Side chains at the interface of a nanobody and a DUF2283 protein

The target is a DUF2283 domain-containing protein from Alphaproteobacteria: MNHPVVKYDAEANAAYIRFSSARVEASQEVSPGVVLDYDAEGHIVGMGVLDARAHLPADVLTKAA

The starting binder is a nanobody: QVQLVESGGGLVQAGGSLRLSCAASGSTSYIMFMGWYRQAPGKQRELVAAITRTGITYYGDFVKGRFTISRGNAKNTVYLQMNSLSVEDTAVYYCAAVTVTPSGIIGSYWGQGTQVTVSS

The site lies mostly on the target's strands and adjoining loops. The binder's CDR1 meets target Ala14, Tyr16 and Leu50, while CDR2 covers the region from Ser27 to Asp37 and reaches Leu50 and Asp51. CDR3 lies along target Lys7 to Asp9 and Ala14 to Tyr16, and framework residues meet target Glu11 and Ala12.

Numbering is sequential along each chain, not by an antibody scheme. All structures and binding changes here are computed predictions, and none has been checked by measurement.

Q: With V98L, is binding to the target tightened or loosened?

A: Loosened, the prediction says. Val98 in CDR3 only grazes target Ala12 and Ala14. The longer leucine may not fit there, but the mutant has no reliable pose to confirm that.

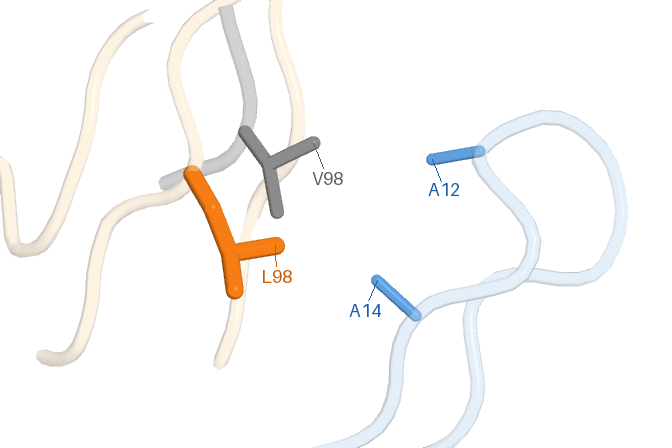
V98L beside target Ala12 and Ala14, with the old side chain gray, the new one orange and target residues blue. Dashes in these pictures mark polar contacts in a single prediction; the description keeps to bonds found in a majority of the models.

Q: True or false: the I106W mutant binds less tightly than the best design so far.

A: True, as modelled. Ile106 in CDR3 nestles against target Lys7, Tyr8, Asp9, Ala14 and Ala15. The mutant cannot be placed with confidence, and tryptophan may simply be too bulky for this spot.

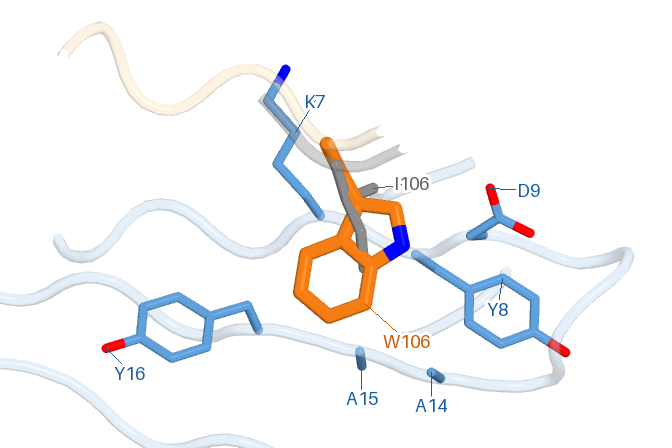
I106W laid onto the earlier design's pose, near target Lys7, Tyr8, Asp9 and Ala14.

Q: What happens to binding in the T54Y mutant?

A: It is predicted to stay put. Thr54 in CDR2 rests on target Ser27, and tyrosine also reaches Val24 and Glu25. The wider contact brings no evident benefit, so threonine stays.

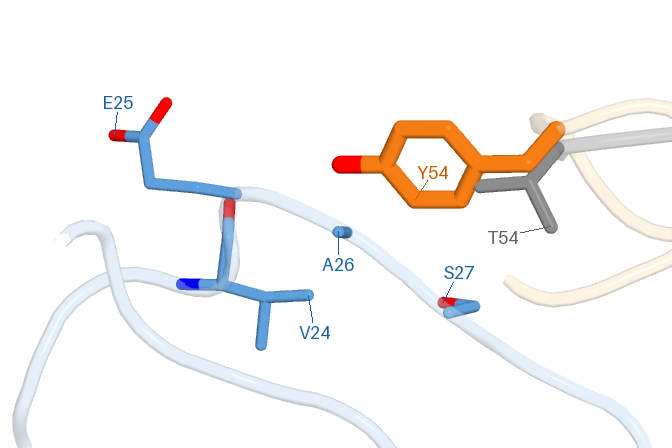
T54Y with target Val24, Glu25, Ala26 and Ser27.

Q: Could I106T cost the binder some of its grip?

A: Yes, the predicted grip loosens. Threonine gives up isoleucine's packing and merely brushes target Lys7, although binder Ala50 gains contact with target Leu50. A smaller, polar side chain probably leaves the space underfilled.

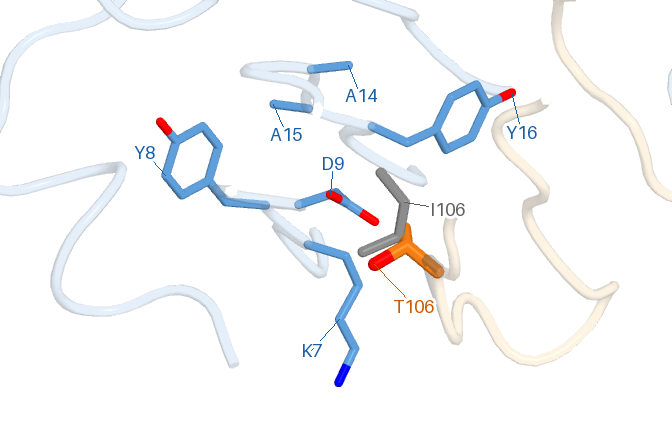
I106T with target Lys7 to Asp9 and Ala14 to Tyr16.

Q: Does I56L tighten binding or loosen it?

A: Seemingly neither, by the prediction. Ile56 in CDR2 lies against target Gln28 and Glu29, and leucine adds Ser27 and Val35. These similarly sized hydrophobic residues appear interchangeable here, and isoleucine stays.

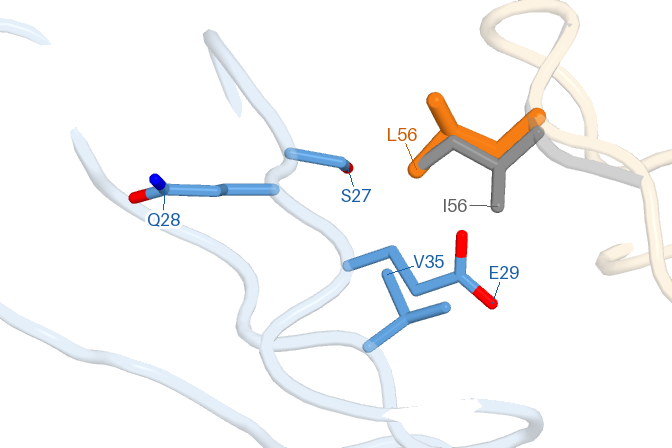
I56L with target Ser27, Gln28, Glu29 and Val35.

Q: True or false: the F33R mutant binds less tightly than the best design so far.

A: True, and by a large predicted margin. Phe33 in CDR1 sits on target Ala14 and Leu50, whereas the mutant finds no dependable pose. This nonpolar patch probably offers little to compensate for burying arginine's charge.

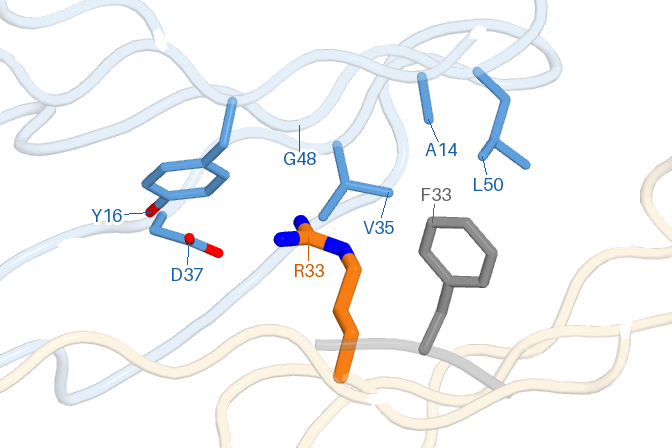
F33R with target Ala14, Tyr16, Asp37 and Leu50.

Q: What happens to binding with I56S?

A: It is predicted to go up. Serine gives up packing on target Gln28 but keeps Glu29 and hydrogen-bonds to it, while binder Thr52 gains contact with target Val35. Either gain could contribute. I56S is carried forward.

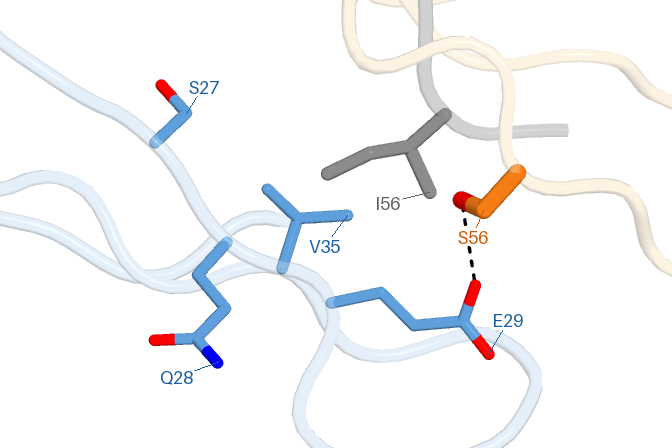
I56S with target Gln28, Glu29 and Val35.

Q: Could F33Y/I106V cost the binder some grip?

A: Yes, the modelled grip loosens sharply. Binder Tyr33 keeps target Leu50 but loses Ala14, and Val106 trades isoleucine's broad packing for just target Lys7 and Tyr16. Binder Thr52 and Tyr58 also leave target Val35 and His55, respectively. This mutant alone cannot divide the blame.

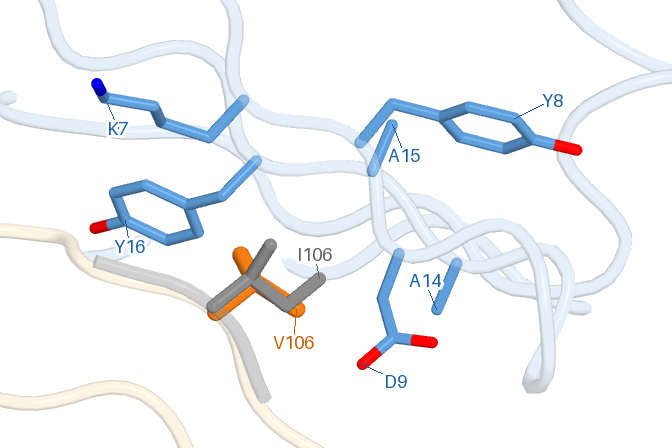
The I106V edit of F33Y/I106V, with target Lys7, Ala14 and Tyr16.

Q: With I106V alone, is binding tightened or loosened?

A: Loosened, as computed. Valine again touches target Lys7 and Tyr16 while losing Tyr8, Asp9, Ala14 and Ala15, so even one carbon seems to matter. The drop is smaller than the pair's, suggesting that F33Y does harm too.

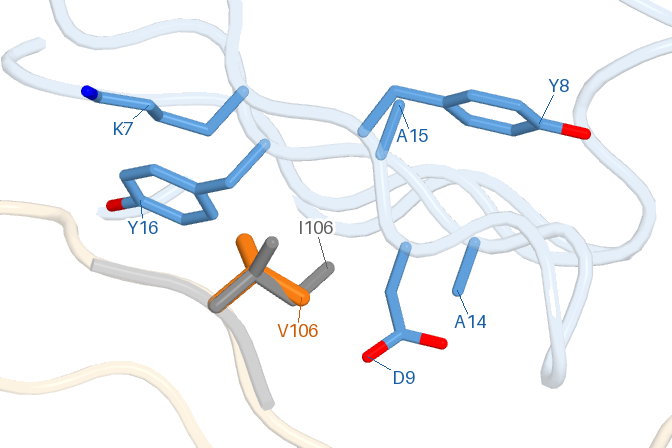
I106V with target Lys7 to Asp9 and Ala14 to Tyr16.

Q: True or false: the Y58F mutant binds less tightly than the best design so far.

A: True, far less tightly in the prediction. The CDR2 ring still covers target Pro32, Gly33 and Leu50, but loses its hydrogen bond to Asp51 and its packing on Asp51 and His55. Binder Thr52 also leaves target Val35. Tyrosine's hydroxyl may help seat the ring.

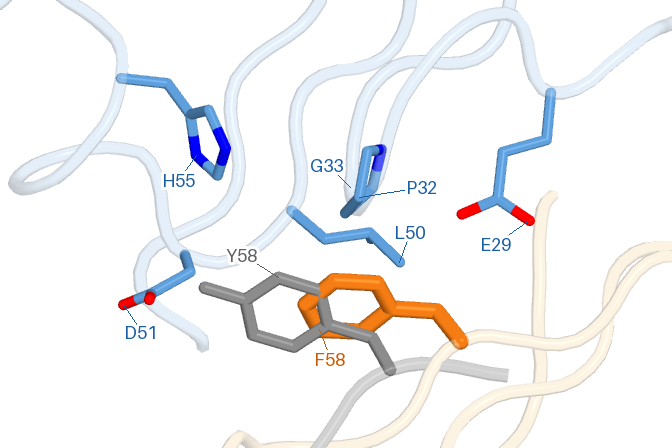
Y58F with target Pro32, Gly33, Leu50, Asp51 and His55.

Q: What happens to binding in the M32I/V100F mutant?

A: It is expected to fall steeply. Both binder positions keep touching target Tyr16, and Phe100 adds Arg18. However, binder Tyr58 loses packing on target Asp51 and His55, and binder Ile106 leaves target Ala14. The new shapes may shift the whole binder, though neither edit is tested alone.

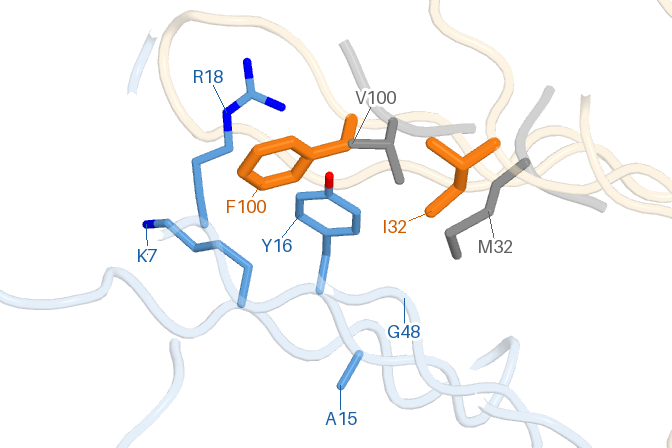
M32I/V100F with target Ala15, Tyr16 and Arg18.

Q: Could R53P cost the binder some of its hold?

A: Yes, the computed hold weakens. Arg53 in CDR2 forms a salt bridge with target Asp37, while proline makes no lasting contact. The lost charge pair or proline's constraint on the loop could be responsible.

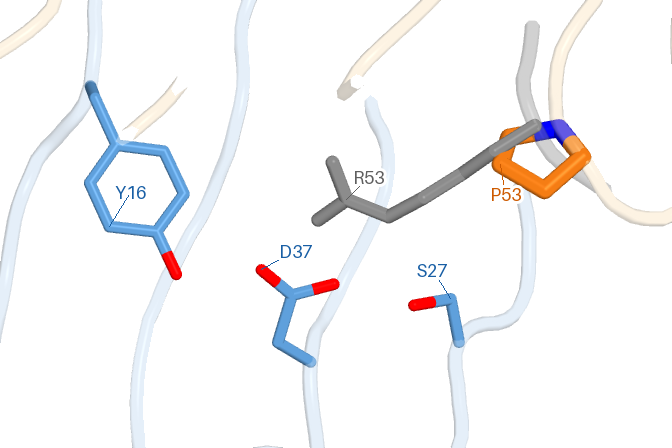
R53P with target Tyr16, Ser27 and Asp37.

Q: With S103M, does binding tighten or loosen?

A: Neither, to judge by the prediction. Either residue at this CDR3 position hydrogen-bonds to target Arg18 through its own backbone, which may be why the side chain matters little. Serine stays.

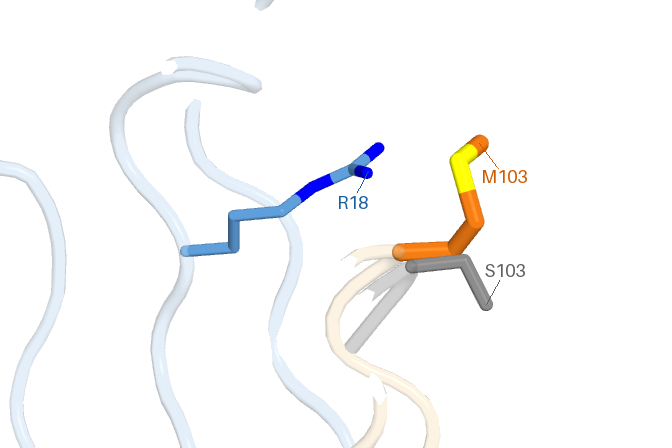
S103M with target Arg18.

Q: True or false: the S56R mutant binds less tightly than the best design so far.

A: True, as predicted. Arginine still lies against target Glu29, but serine's hydrogen bond disappears and no salt bridge replaces it. Neighbouring opposite charges do not necessarily pair.

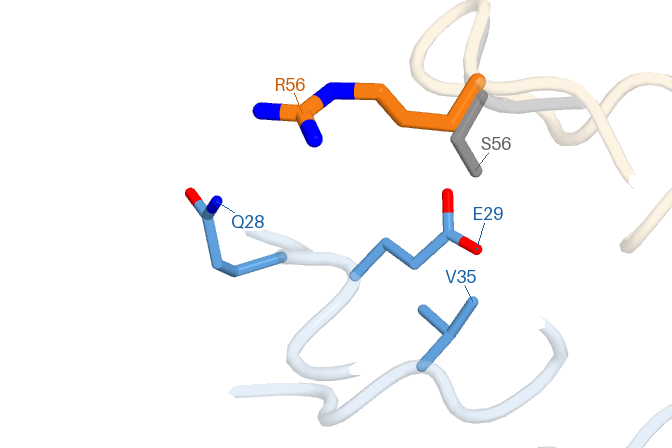
S56R with target Gln28, Glu29 and Val35.

Q: What happens to binding with M32W/A50M?

A: Predicted binding goes up, and both edits are carried forward. Where binder Met32 meets only target Tyr16, tryptophan also covers Gly48 and Leu50. Binder Met50, like alanine before it, touches target Leu50. Fuller nonpolar packing is a plausible cause, though neither edit can take sole credit.

Elsewhere, binder Leu47, Thr52 and Thr54 gain target Leu50, Ser27 and Ala26, respectively. Binder Phe33 leaves target Ala14, Thr52 leaves target Val35, and Arg53 loses its salt bridge to target Asp37.

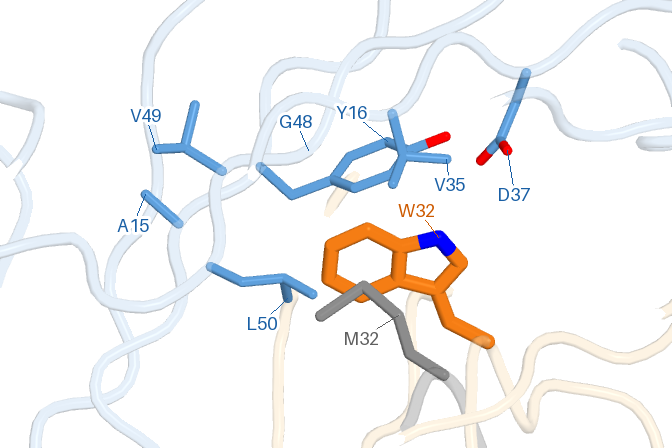
The M32W edit with target Tyr16, Gly48 and Leu50.

Q: Could T54I/Y58H cost the binder some grip?

A: Yes, a great deal, as modelled. Binder Ile54 touches target Ser27 but loses threonine's hydrogen bond to that backbone and its contact with Ala26. Binder His58 hydrogen-bonds to target Glu29 and the Gly33 backbone but abandons Asp51. Binder Trp32, Thr52 and Thr101 also lose contacts, though Ile106 gains target Tyr16. The new bonds apparently cannot cover the losses, and either edit could be to blame.

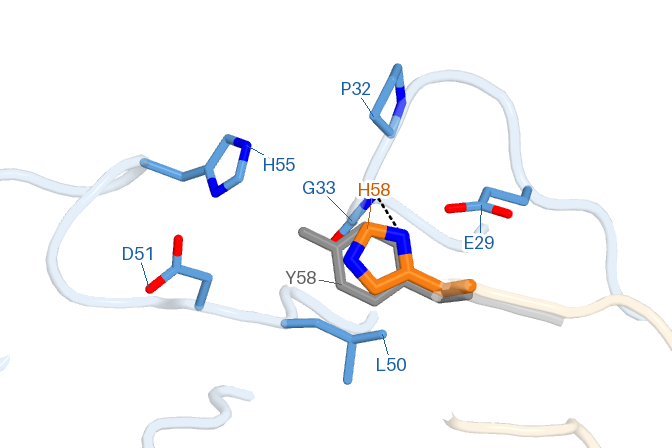
The Y58H edit with target Glu29, Gly33 and Asp51.

Q: With S56I, is binding tightened or loosened?

A: Tightened, the prediction says, and the edit is kept. By now binder Ser56 only skims target Ser27, Gln28 and Glu29, whereas isoleucine presses against Ser27, Gln28 and Val35. Binder Trp32 gains target Ala15, Phe33 regains target Ala14, and Thr54 moves its hydrogen bond from the backbone of target Ser27 to the side chain. Binder Leu47 and Thr52 lose their recent contacts.

This reverses I56S. Serine's advantage probably depends on contacts, such as its bond to target Glu29, that are gone once M32W/A50M is present.

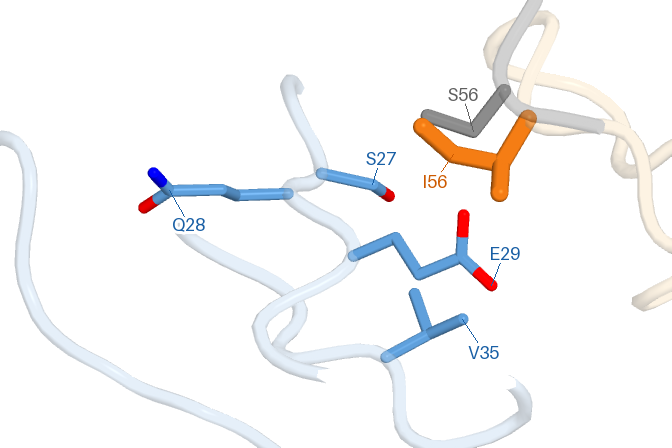
S56I with target Ser27, Gln28, Glu29 and Val35.

Q: True or false: the G107Q/S108K mutant binds less tightly than the best design so far.

A: True, and the predicted loss is large. In CDR3, Gly107 lightly touches target Asp9, and Ser108 hydrogen-bonds to it through both backbone and side chain. Longer residues may spoil this close approach, but without a trustworthy mutant pose the cause stays uncertain.

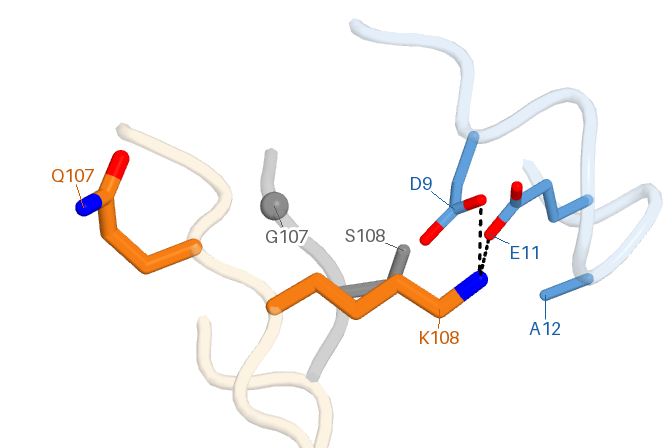
G107Q/S108K with target Asp9, Glu11 and Ala12.

Q: What happens to binding in the W32Y mutant?

A: It is predicted to drop sharply. Tyrosine keeps target Tyr16 and Gly48 but exchanges Ala15 and Leu50 for Val35 and Asp37, hydrogen-bonding to the latter. Binder Tyr58 and Ser103 also gain hydrogen bonds, while Phe33 swaps target Ala14 for Gly48, and Thr54 loses target Ala26 and its bond to Ser27. Tryptophan's broad nonpolar face seems worth more than the added polar contacts.

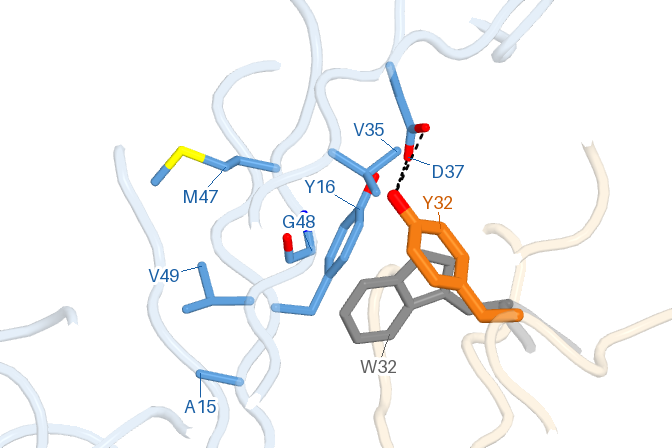
W32Y with target Ala15, Tyr16, Val35, Asp37 and Gly48.

The best design overall differs from the start by M32W/A50M and is predicted to bind far better, with a confidently modelled interface: QVQLVESGGGLVQAGGSLRLSCAASGSTSYIWFMGWYRQAPGKQRELVAMITRTGITYYGDFVKGRFTISRGNAKNTVYLQMNSLSVEDTAVYYCAAVTVTPSGIIGSYWGQGTQVTVSS

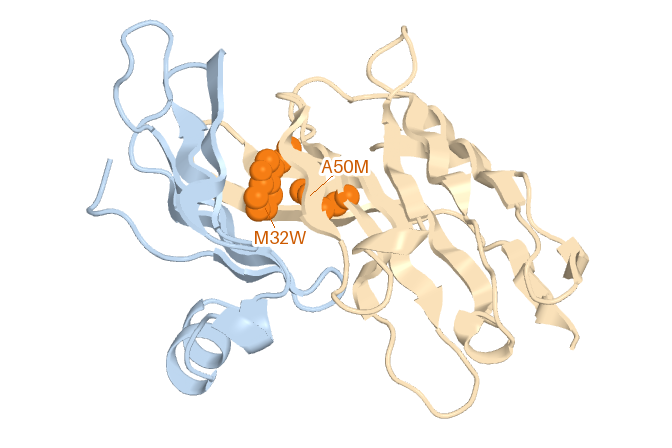
The final complex, with the target pale blue, the binder pale orange and the M32W/A50M side chains as orange spheres.

So what does this target want from a binder? The predictions favor nonpolar cover around target Ala14, Tyr16 and Leu50, supplied by binder Trp32 and Phe33 alongside Met50. They favor isoleucine at binder position 106 over larger, smaller or more polar choices, and tyrosine at 58, although its hydrogen bond to target Asp51 is absent from the final model. They also favor keeping the small Gly107 and Ser108 beside target Asp9. Framework Tyr37 and Trp110 meet the target's Ala12 loop but go untested.

Binder position 56 depends on its surroundings, with isoleucine preferred to serine once Trp32 and Met50 are present, while Tyr54 and Met103 are tolerated without gain. The predictions argue against charge at binder position 33, proline at 53, arginine at 56 and leucine at 98, and against trading tryptophan's packing at 32 for extra hydrogen bonds.